Design review: a nanobody against a DUF1905 domain-containing protein from Actinomycetes

The target, a DUF1905 domain-containing protein (the sequence may be one domain of it): MYSFTARVWEHEGAGAWHFLSVPEAVADEIEEKYGHRTTGFGAVKVRVRIGGSRWSTSLFPDKGRGTYVLPVKKAVRTAEGLADGSTAAVELEVAM

The starting nanobody, 112 residues, numbered sequentially along the chain shown: EVQLVESGGGLVQAGGSLRLSCVASGITGSLEFMAWYRQPPGNERDWVATIIDGRTFYADSVKGRFTVSRDNAKNTLYLQMNSLEPEDTATYYCWDELREIWGQGTLVTVSS

The site on the target is largely nonpolar and aromatic. Strand residues F19, F60, P61, V69 and P71 form much of it, and W17 stands beside them in a loop. H11, also in a loop, lies toward one side, with the charged D62 nearby. The loop residues F41, G42 and A43 border another part.

In the starting design, CDR1 and CDR2 of the binder do most of the work. The binder's F33 packs against W17, F60 and P71, I52 against W17, F19 and P71, and F57 against F19, F60 and V69. T50 rests on F60. E32 hydrogen-bonds to W17, and D53 and L98 also lie against that tryptophan. R55 reaches H11 and F19 and forms a salt bridge with D62. From the framework, W47 covers G42, A43, F60 and P61. Nothing here is measured: the structures are models, and every effect on binding is a computed judgment drawn from how a structure prediction model rates the interface.

The first mutant carries T50V and R55Q, both in CDR2. T50 packs against the target's F60; R55 packs against H11 and F19 and pairs with D62. Together the mutations are predicted to be strongly deleterious, and the starting design remains the current lead. The model finds no placement of this mutant that it trusts, so no new contacts can be read. Glutamine is polar but uncharged, so it probably gives up the attraction to D62 without offering F19 a greasier partner, though T50V may share the blame.

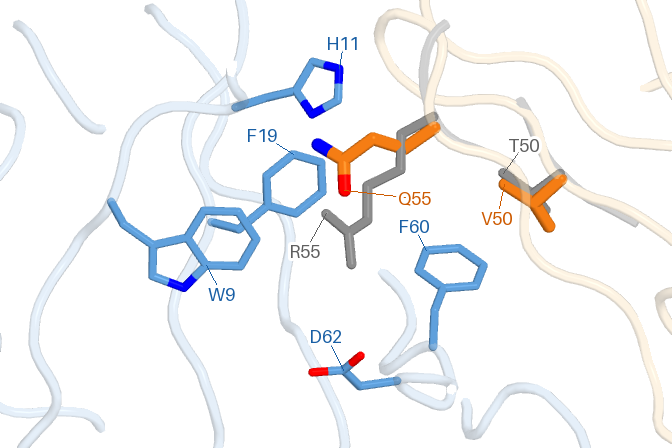
T50V and R55Q, with the old side chains in gray, the new ones in orange and the target's W9, H11, F19, F60 and D62 in blue. Throughout, dashed lines are the polar contacts of just the one model drawn; the discussion ignores those that don't recur across predictions.

The next mutant combines I52P and D53H, neighbors in CDR2. I52 sits against W17, F19 and P71 of the target, and D53 against W17. The pair is predicted to be strongly deleterious, so the current lead does not change. Again the binder cannot be placed with confidence. Proline is smaller than isoleucine and restricts the backbone, which may disturb the loop, but the two mutations are not separated here.

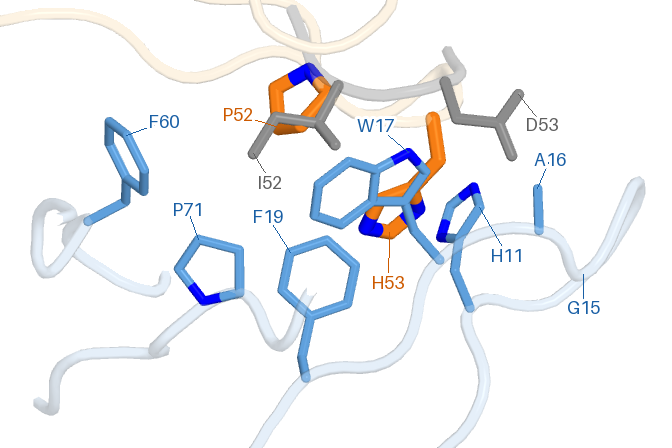
I52P and D53H laid onto the earlier pose, near the target's H11, G15, A16, W17, F19, F60 and P71.

F57Y changes a single CDR2 side chain, a phenylalanine that packs against the target's F19, F60 and V69. Tyrosine keeps the ring and adds a hydroxyl. The mutation is predicted to be deleterious, and by a wide margin; the current lead stays. No dependable pose emerges. The likely problem is the polar hydroxyl, which has to sit among nonpolar neighbors.

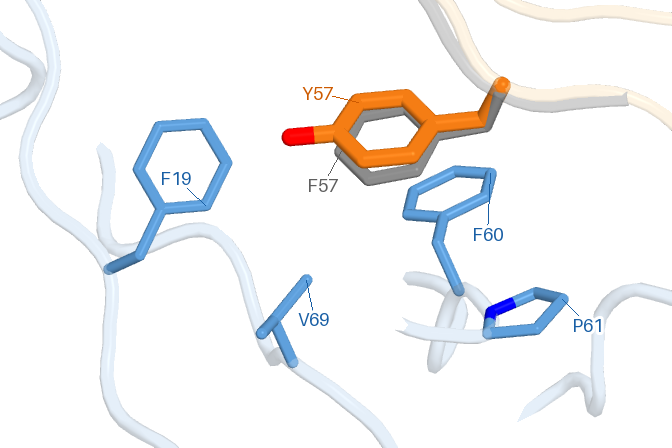
F57Y laid onto the earlier pose, beside the target's F19, F60, P61 and V69.

E100Y moves to CDR3, where E100 makes no steady contact with the target. Tyrosine exchanges a negative charge for a large aromatic ring. In this background, the mutation is predicted to be strongly deleterious, and the starting design is still the current lead. The model gives no reliable placement, and since E100 has no contact to lose, the contacts do not explain the result.

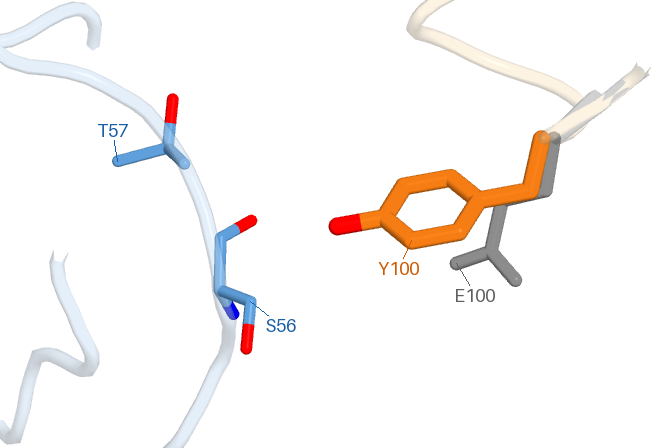
E100Y laid onto the earlier pose, near the target's S56 and T57.

R55L returns to the CDR2 position that touches H11 and F19 and pairs with the target's D62. Leucine cannot keep that salt bridge. Even so, the mutation is predicted to be beneficial, by a plain margin, and the R55L mutant becomes the current lead. L55 still packs against H11 and F19. Elsewhere, E32 now packs against W17, and the side chains of D53 and D60 hydrogen-bond to the backbone of G15 and F41, while D46 loses its contacts with T39 and F57 its contact with F19. A nonpolar side chain probably suits this spot better than a charged one, even at the cost of the salt bridge.

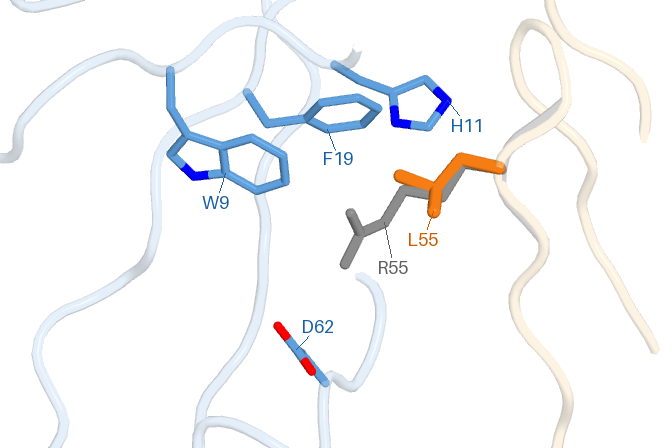
R55L beside the target's W9, H11, F19 and D62.

D53F replaces a small acid in CDR2. In the current lead, D53 packs against G13, A14, G15 and W17 of the target, and its side chain hydrogen-bonds to the backbone of A14, G15 and A16. The mutation is predicted to be strongly deleterious, so L55 with D53 carries on as the current lead. The mutant's pose cannot be trusted. Phenylalanine is much bulkier and cannot make those hydrogen bonds, and either fact could account for the loss.

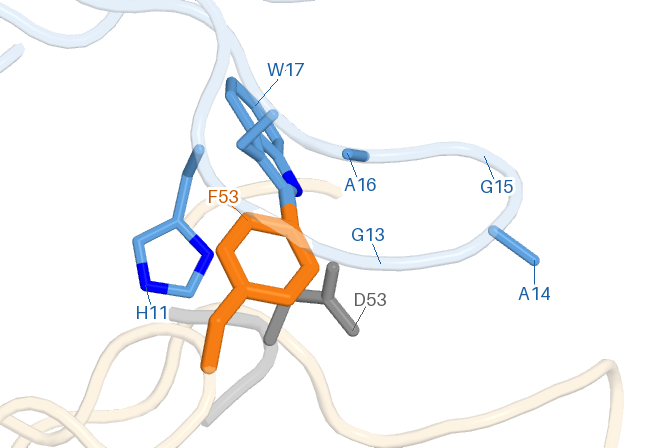
D53F near the target's H11, G13, A14, G15, A16 and W17.

The next mutant pairs E32M in CDR1 with I52Y in CDR2. E32 hydrogen-bonds to W17 and packs against it; I52 packs against W17, F19, F60 and P71. Both mutations thus alter the surroundings of the target's W17. The combination is predicted to be deleterious, again strongly, and the current lead is kept. No confident arrangement results. Methionine lacks the carboxylate that bonds to W17, and tyrosine brings size and a hydroxyl to a nonpolar spot; the pair does not show which matters more.

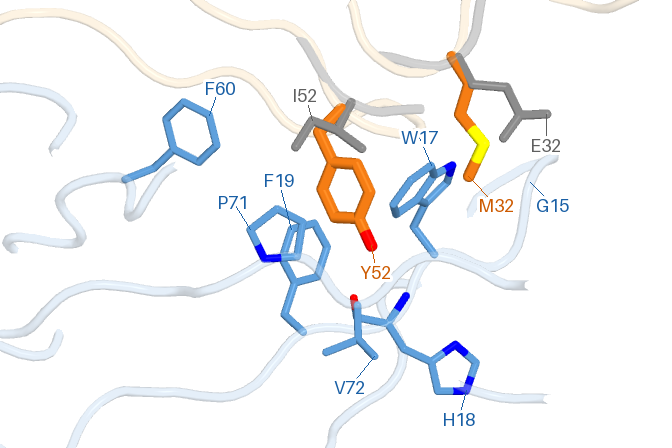
E32M and I52Y laid onto the earlier pose, around the target's G15, W17, H18, F19, F60, P71 and V72.

F57R puts a long, positively charged side chain where F57 packs against the target's F60 and V69. It is predicted to be strongly deleterious, leaving the current lead in place. The model cannot settle the binder on the site. Arginine's charge is probably costly beside these nonpolar residues, and it has no ring to replace the one removed.

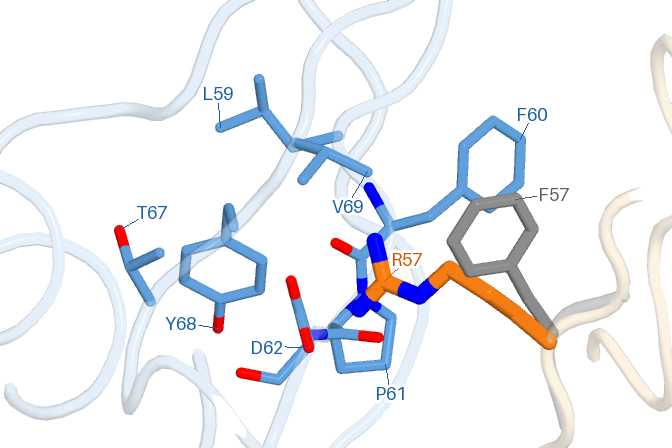
F57R laid onto the earlier pose, near the target's L59, F60, P61, D62, T67, Y68 and V69.

I52W tests a much larger nonpolar side chain in place of I52, which contacts W17, F19, F60 and P71. The prediction is that this mutation is strongly deleterious, and the current lead holds. Here the binder settles in a different pose, with W52 against the target's F41 and F60 and no longer against W17, F19 or P71. Tryptophan is probably too large for the space that isoleucine fills.

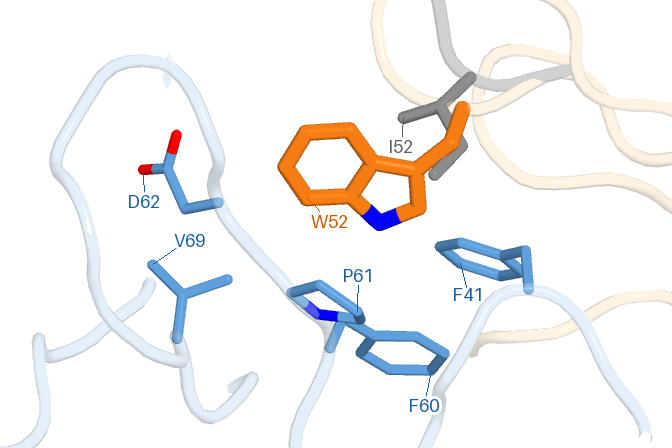
I52W with the old binder laid onto the new pose, near the target's F41, F60, P61, D62 and V69.

G54L and L55F come together in CDR2. G54 has only a slight contact with the target's H11, while L55 packs against H11 and F19. This mutant is predicted to be plainly deleterious, though less severely than those before it that failed to improve on their lead, and is not carried forward. L54 finds no steady contact. F55 keeps H11 and F19 and adds A14, and Y37 gains K45, but E32 no longer packs against W17 and I52 no longer reaches F19. The added bulk may push neighboring residues out of place, though which mutation does so is unresolved.

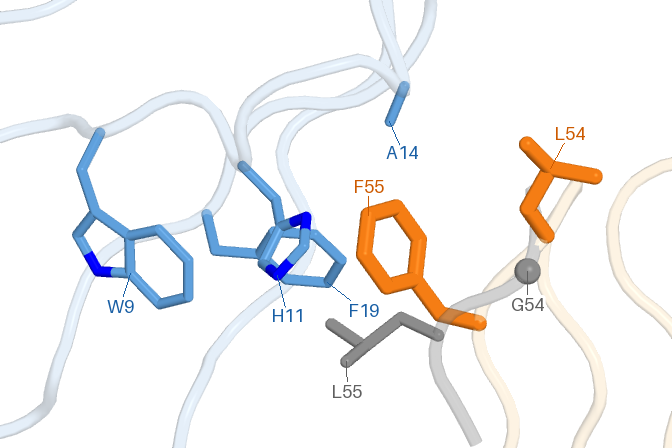
G54L and L55F beside the target's W9, H11, A14 and F19.

The following mutant introduces two lysines, F33K in CDR1 and L55K in CDR2. F33 packs against W17, F60 and P71 of the target, and L55 against H11 and F19. Together they are predicted to be strongly deleterious, and the current lead is unchanged. No trustworthy pose is found. Two positive charges replace two nonpolar side chains at a nonpolar surface, which is a likely reason, although the share of each is unknown.

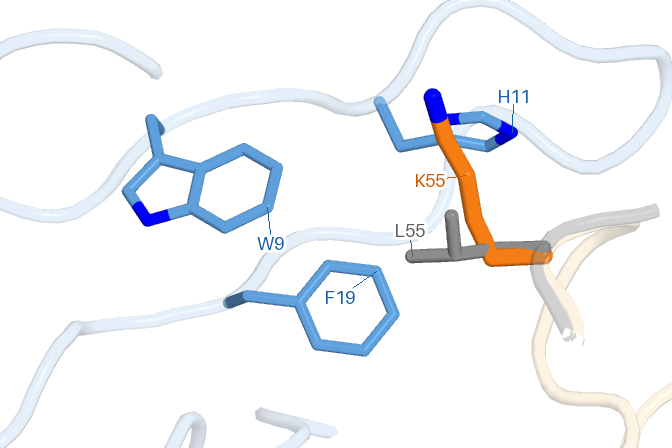
L55K laid onto the earlier pose, beside the target's W9, H11 and F19.

E100Y is tried again, now with L55 in place of the original R55. E100 still has no steady contact with the target. This time the mutation is predicted to be beneficial, by a plain margin, and the mutant with L55 and Y100 becomes the current lead. The side chain of Y100 hydrogen-bonds to the backbone of S56 and packs against that residue. Y37 also gains a hydrogen bond and packing with K45, and D46 packs against T39, while D53 gives up its contacts with G15, A16 and W17. Tyrosine probably helps by supplying both an aromatic face and a polar group; why it fails beside R55 is not clear from the contacts.

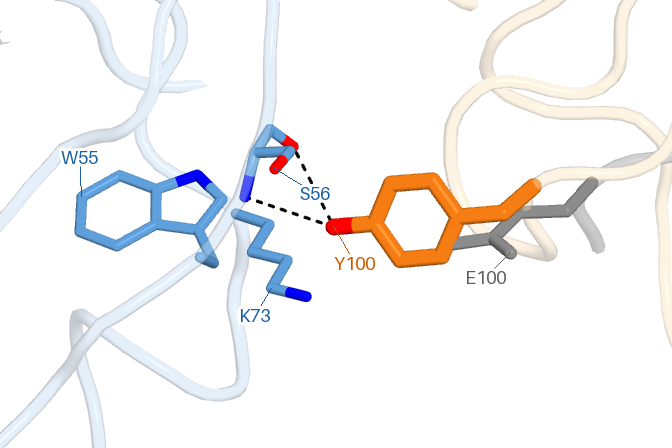
E100Y near the target's W55, S56 and K73.

I52V in CDR2 is combined with L98F in CDR3. I52 packs against W17, F19 and P71, and L98 against W17 and K73. The pair is predicted to be strongly deleterious, so the current lead stands. V52 keeps W17 and F19 but loses P71, and F98 retains only a faint contact with K73. E97 and Y100 also lose their packing against T57 and S56. Valine is smaller than isoleucine and probably fills the site less well, but L98F could contribute as much.

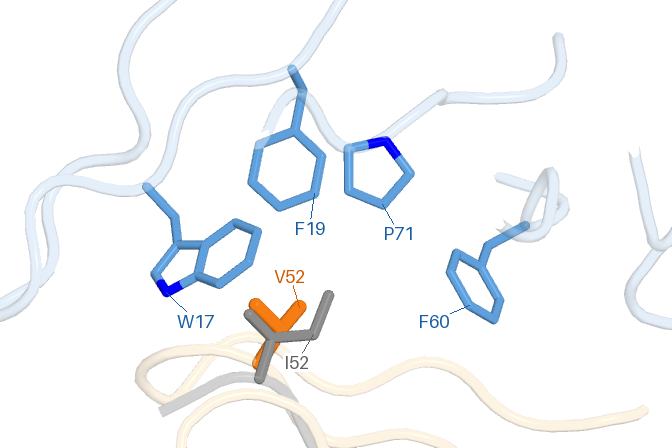
I52V near the target's W17, F19, F60 and P71.

L55R and Y100K change the two positions that set the current lead apart from the starting design. L55 packs against H11 and F19; Y100 hydrogen-bonds to the backbone of S56 and packs against it. The double mutant is predicted to be strongly deleterious and is set aside. R55 packs against W9, H11 and F19, bonds to H11 through its own backbone and pairs with D62, but it also lies close to the like-charged R65. K100 has little hold on S56, and Y37 loses K45. The lost tyrosine contacts and the repulsion near R65 are both plausible causes.

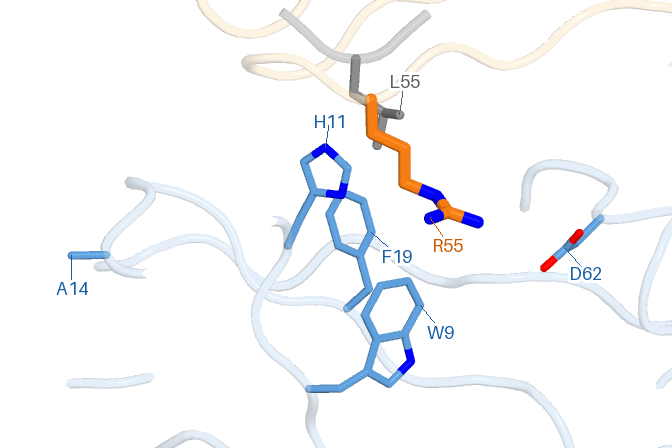
L55R near the target's W9, H11, A14, F19 and D62.

F33S strips the aromatic ring from a CDR1 residue that packs against the target's W17, F60 and P71. The mutation is predicted to be strongly deleterious, and the current lead remains. S33 makes no steady contact with the target. D53 regains packing against G15 and W17, which evidently does not compensate. Serine is probably too small and too polar to replace phenylalanine here.

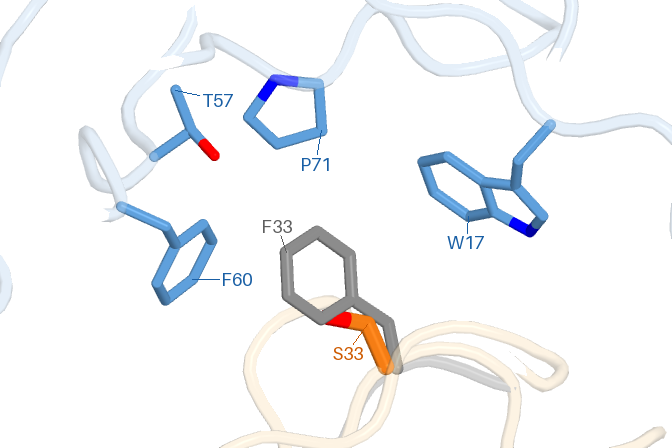
F33S near the target's W17, T57, F60 and P71.

D53G and L55V trim two CDR2 side chains at once. In the current lead, D53 packs against A14, and L55 against H11 and F19. The pair is predicted to be beneficial, by a plain margin, and this mutant becomes the current lead. G53 keeps light contact with A14, G15 and W17. V55 still packs against H11 but leaves F19, which F57 now reaches; E97 loses a hydrogen bond to T57. Smaller side chains may let this part of the loop sit better, but the gain cannot be assigned to either mutation.

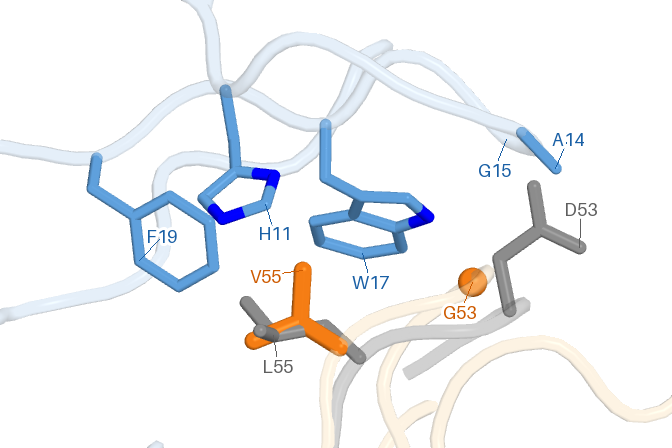
D53G and L55V near the target's H11, A14, G15, W17 and F19.

T50F enlarges the CDR2 residue that packs against the target's F60. It is predicted to be strongly deleterious, and the current lead is retained. The model offers no pose worth trusting. The probable reason is size: phenylalanine needs far more room than threonine.

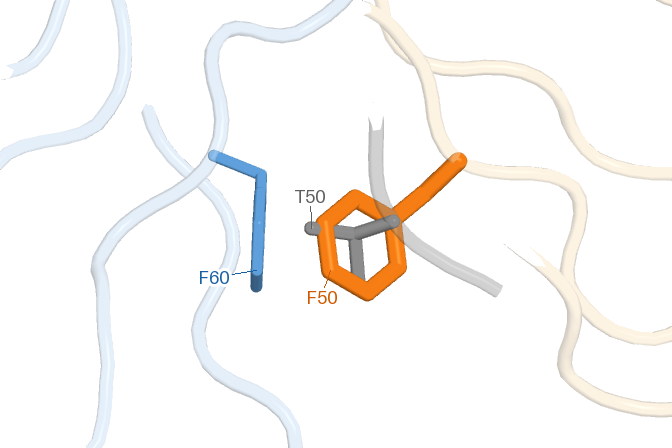
T50F beside the target's F60.

E32I removes the acid in CDR1 that hydrogen-bonds to W17 and packs against it. The mutation is predicted to be strongly deleterious, and the current lead is kept. The binder's position is again uncertain. Isoleucine can offer W17 nonpolar contact but not a side-chain hydrogen bond, which probably explains the loss.

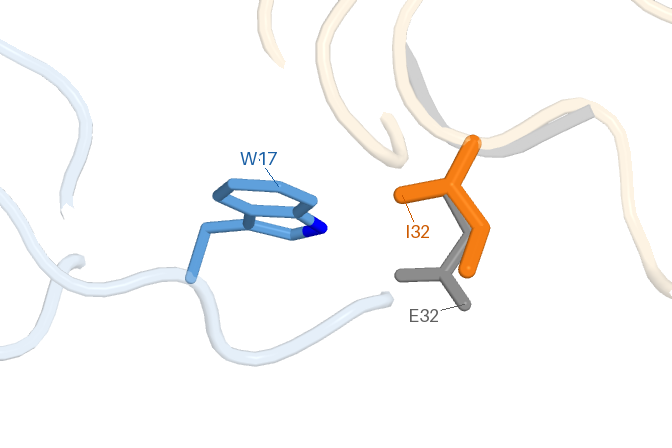
E32I laid onto the earlier pose, beside the target's W17.

The best design overall is therefore the mutant with G53, V55 and Y100, which differs from the start by D53G, R55V and E100Y. Taken together, these changes are predicted to be strongly beneficial, and the model is confident of the interface. The best design's sequence: EVQLVESGGGLVQAGGSLRLSCVASGITGSLEFMAWYRQPPGNERDWVATIIGGVTFYADSVKGRFTVSRDNAKNTLYLQMNSLEPEDTATYYCWDELRYIWGQGTLVTVSS

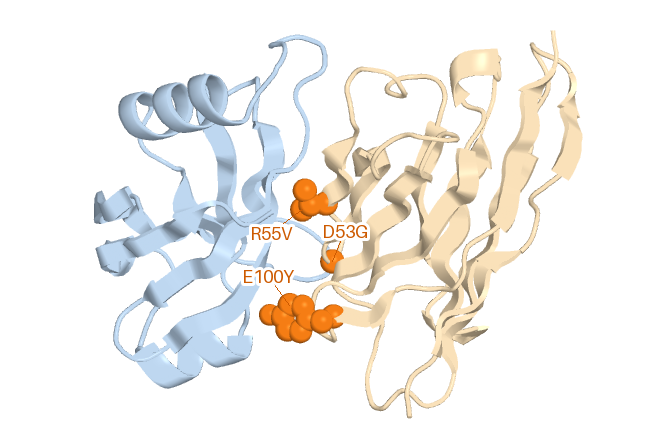
The whole complex, with the target in pale blue, the binder in pale orange and the side chains that differ from the start as orange spheres.

What the predictions favor is a nonpolar core with a few well-placed polar groups. F33, I52 and F57 of the binder carry that core against W17, F19, F60, V69 and P71. Position 33 appears to need its aromatic ring: serine is strongly deleterious, as is lysine in a pair. Position 57 favors plain phenylalanine over tyrosine or arginine. Position 52 favors isoleucine: tryptophan fails alone, and proline, tyrosine and valine fail in pairs. T50, against F60, is best left alone, since phenylalanine fails there and valine does so alongside R55Q.

E32 is worth keeping for its hydrogen bond to W17; isoleucine is deleterious there, and so is methionine in a pair. Position 55, near H11, favors a modest aliphatic side chain. Leucine is beneficial alone and valine in a pair, while glutamine, lysine, arginine and phenylalanine all appear in deleterious pairs. At position 53, by A14 and G15, small residues look safest: phenylalanine is deleterious, histidine is too in a pair, and glycine belongs to a beneficial one. Leucine at 54 and phenylalanine at 98 have been tried only in deleterious pairs, so G54 and L98 are sensible to keep, with less certainty.

Position 100 favors tyrosine, which reaches S56, but only once R55 is gone; beside R55 the same mutation is deleterious. A mutation judged in one background therefore deserves a second look after its surroundings change. The main things to avoid are charge or added polarity against the nonpolar core, and oversized side chains at positions 50, 52 and 53.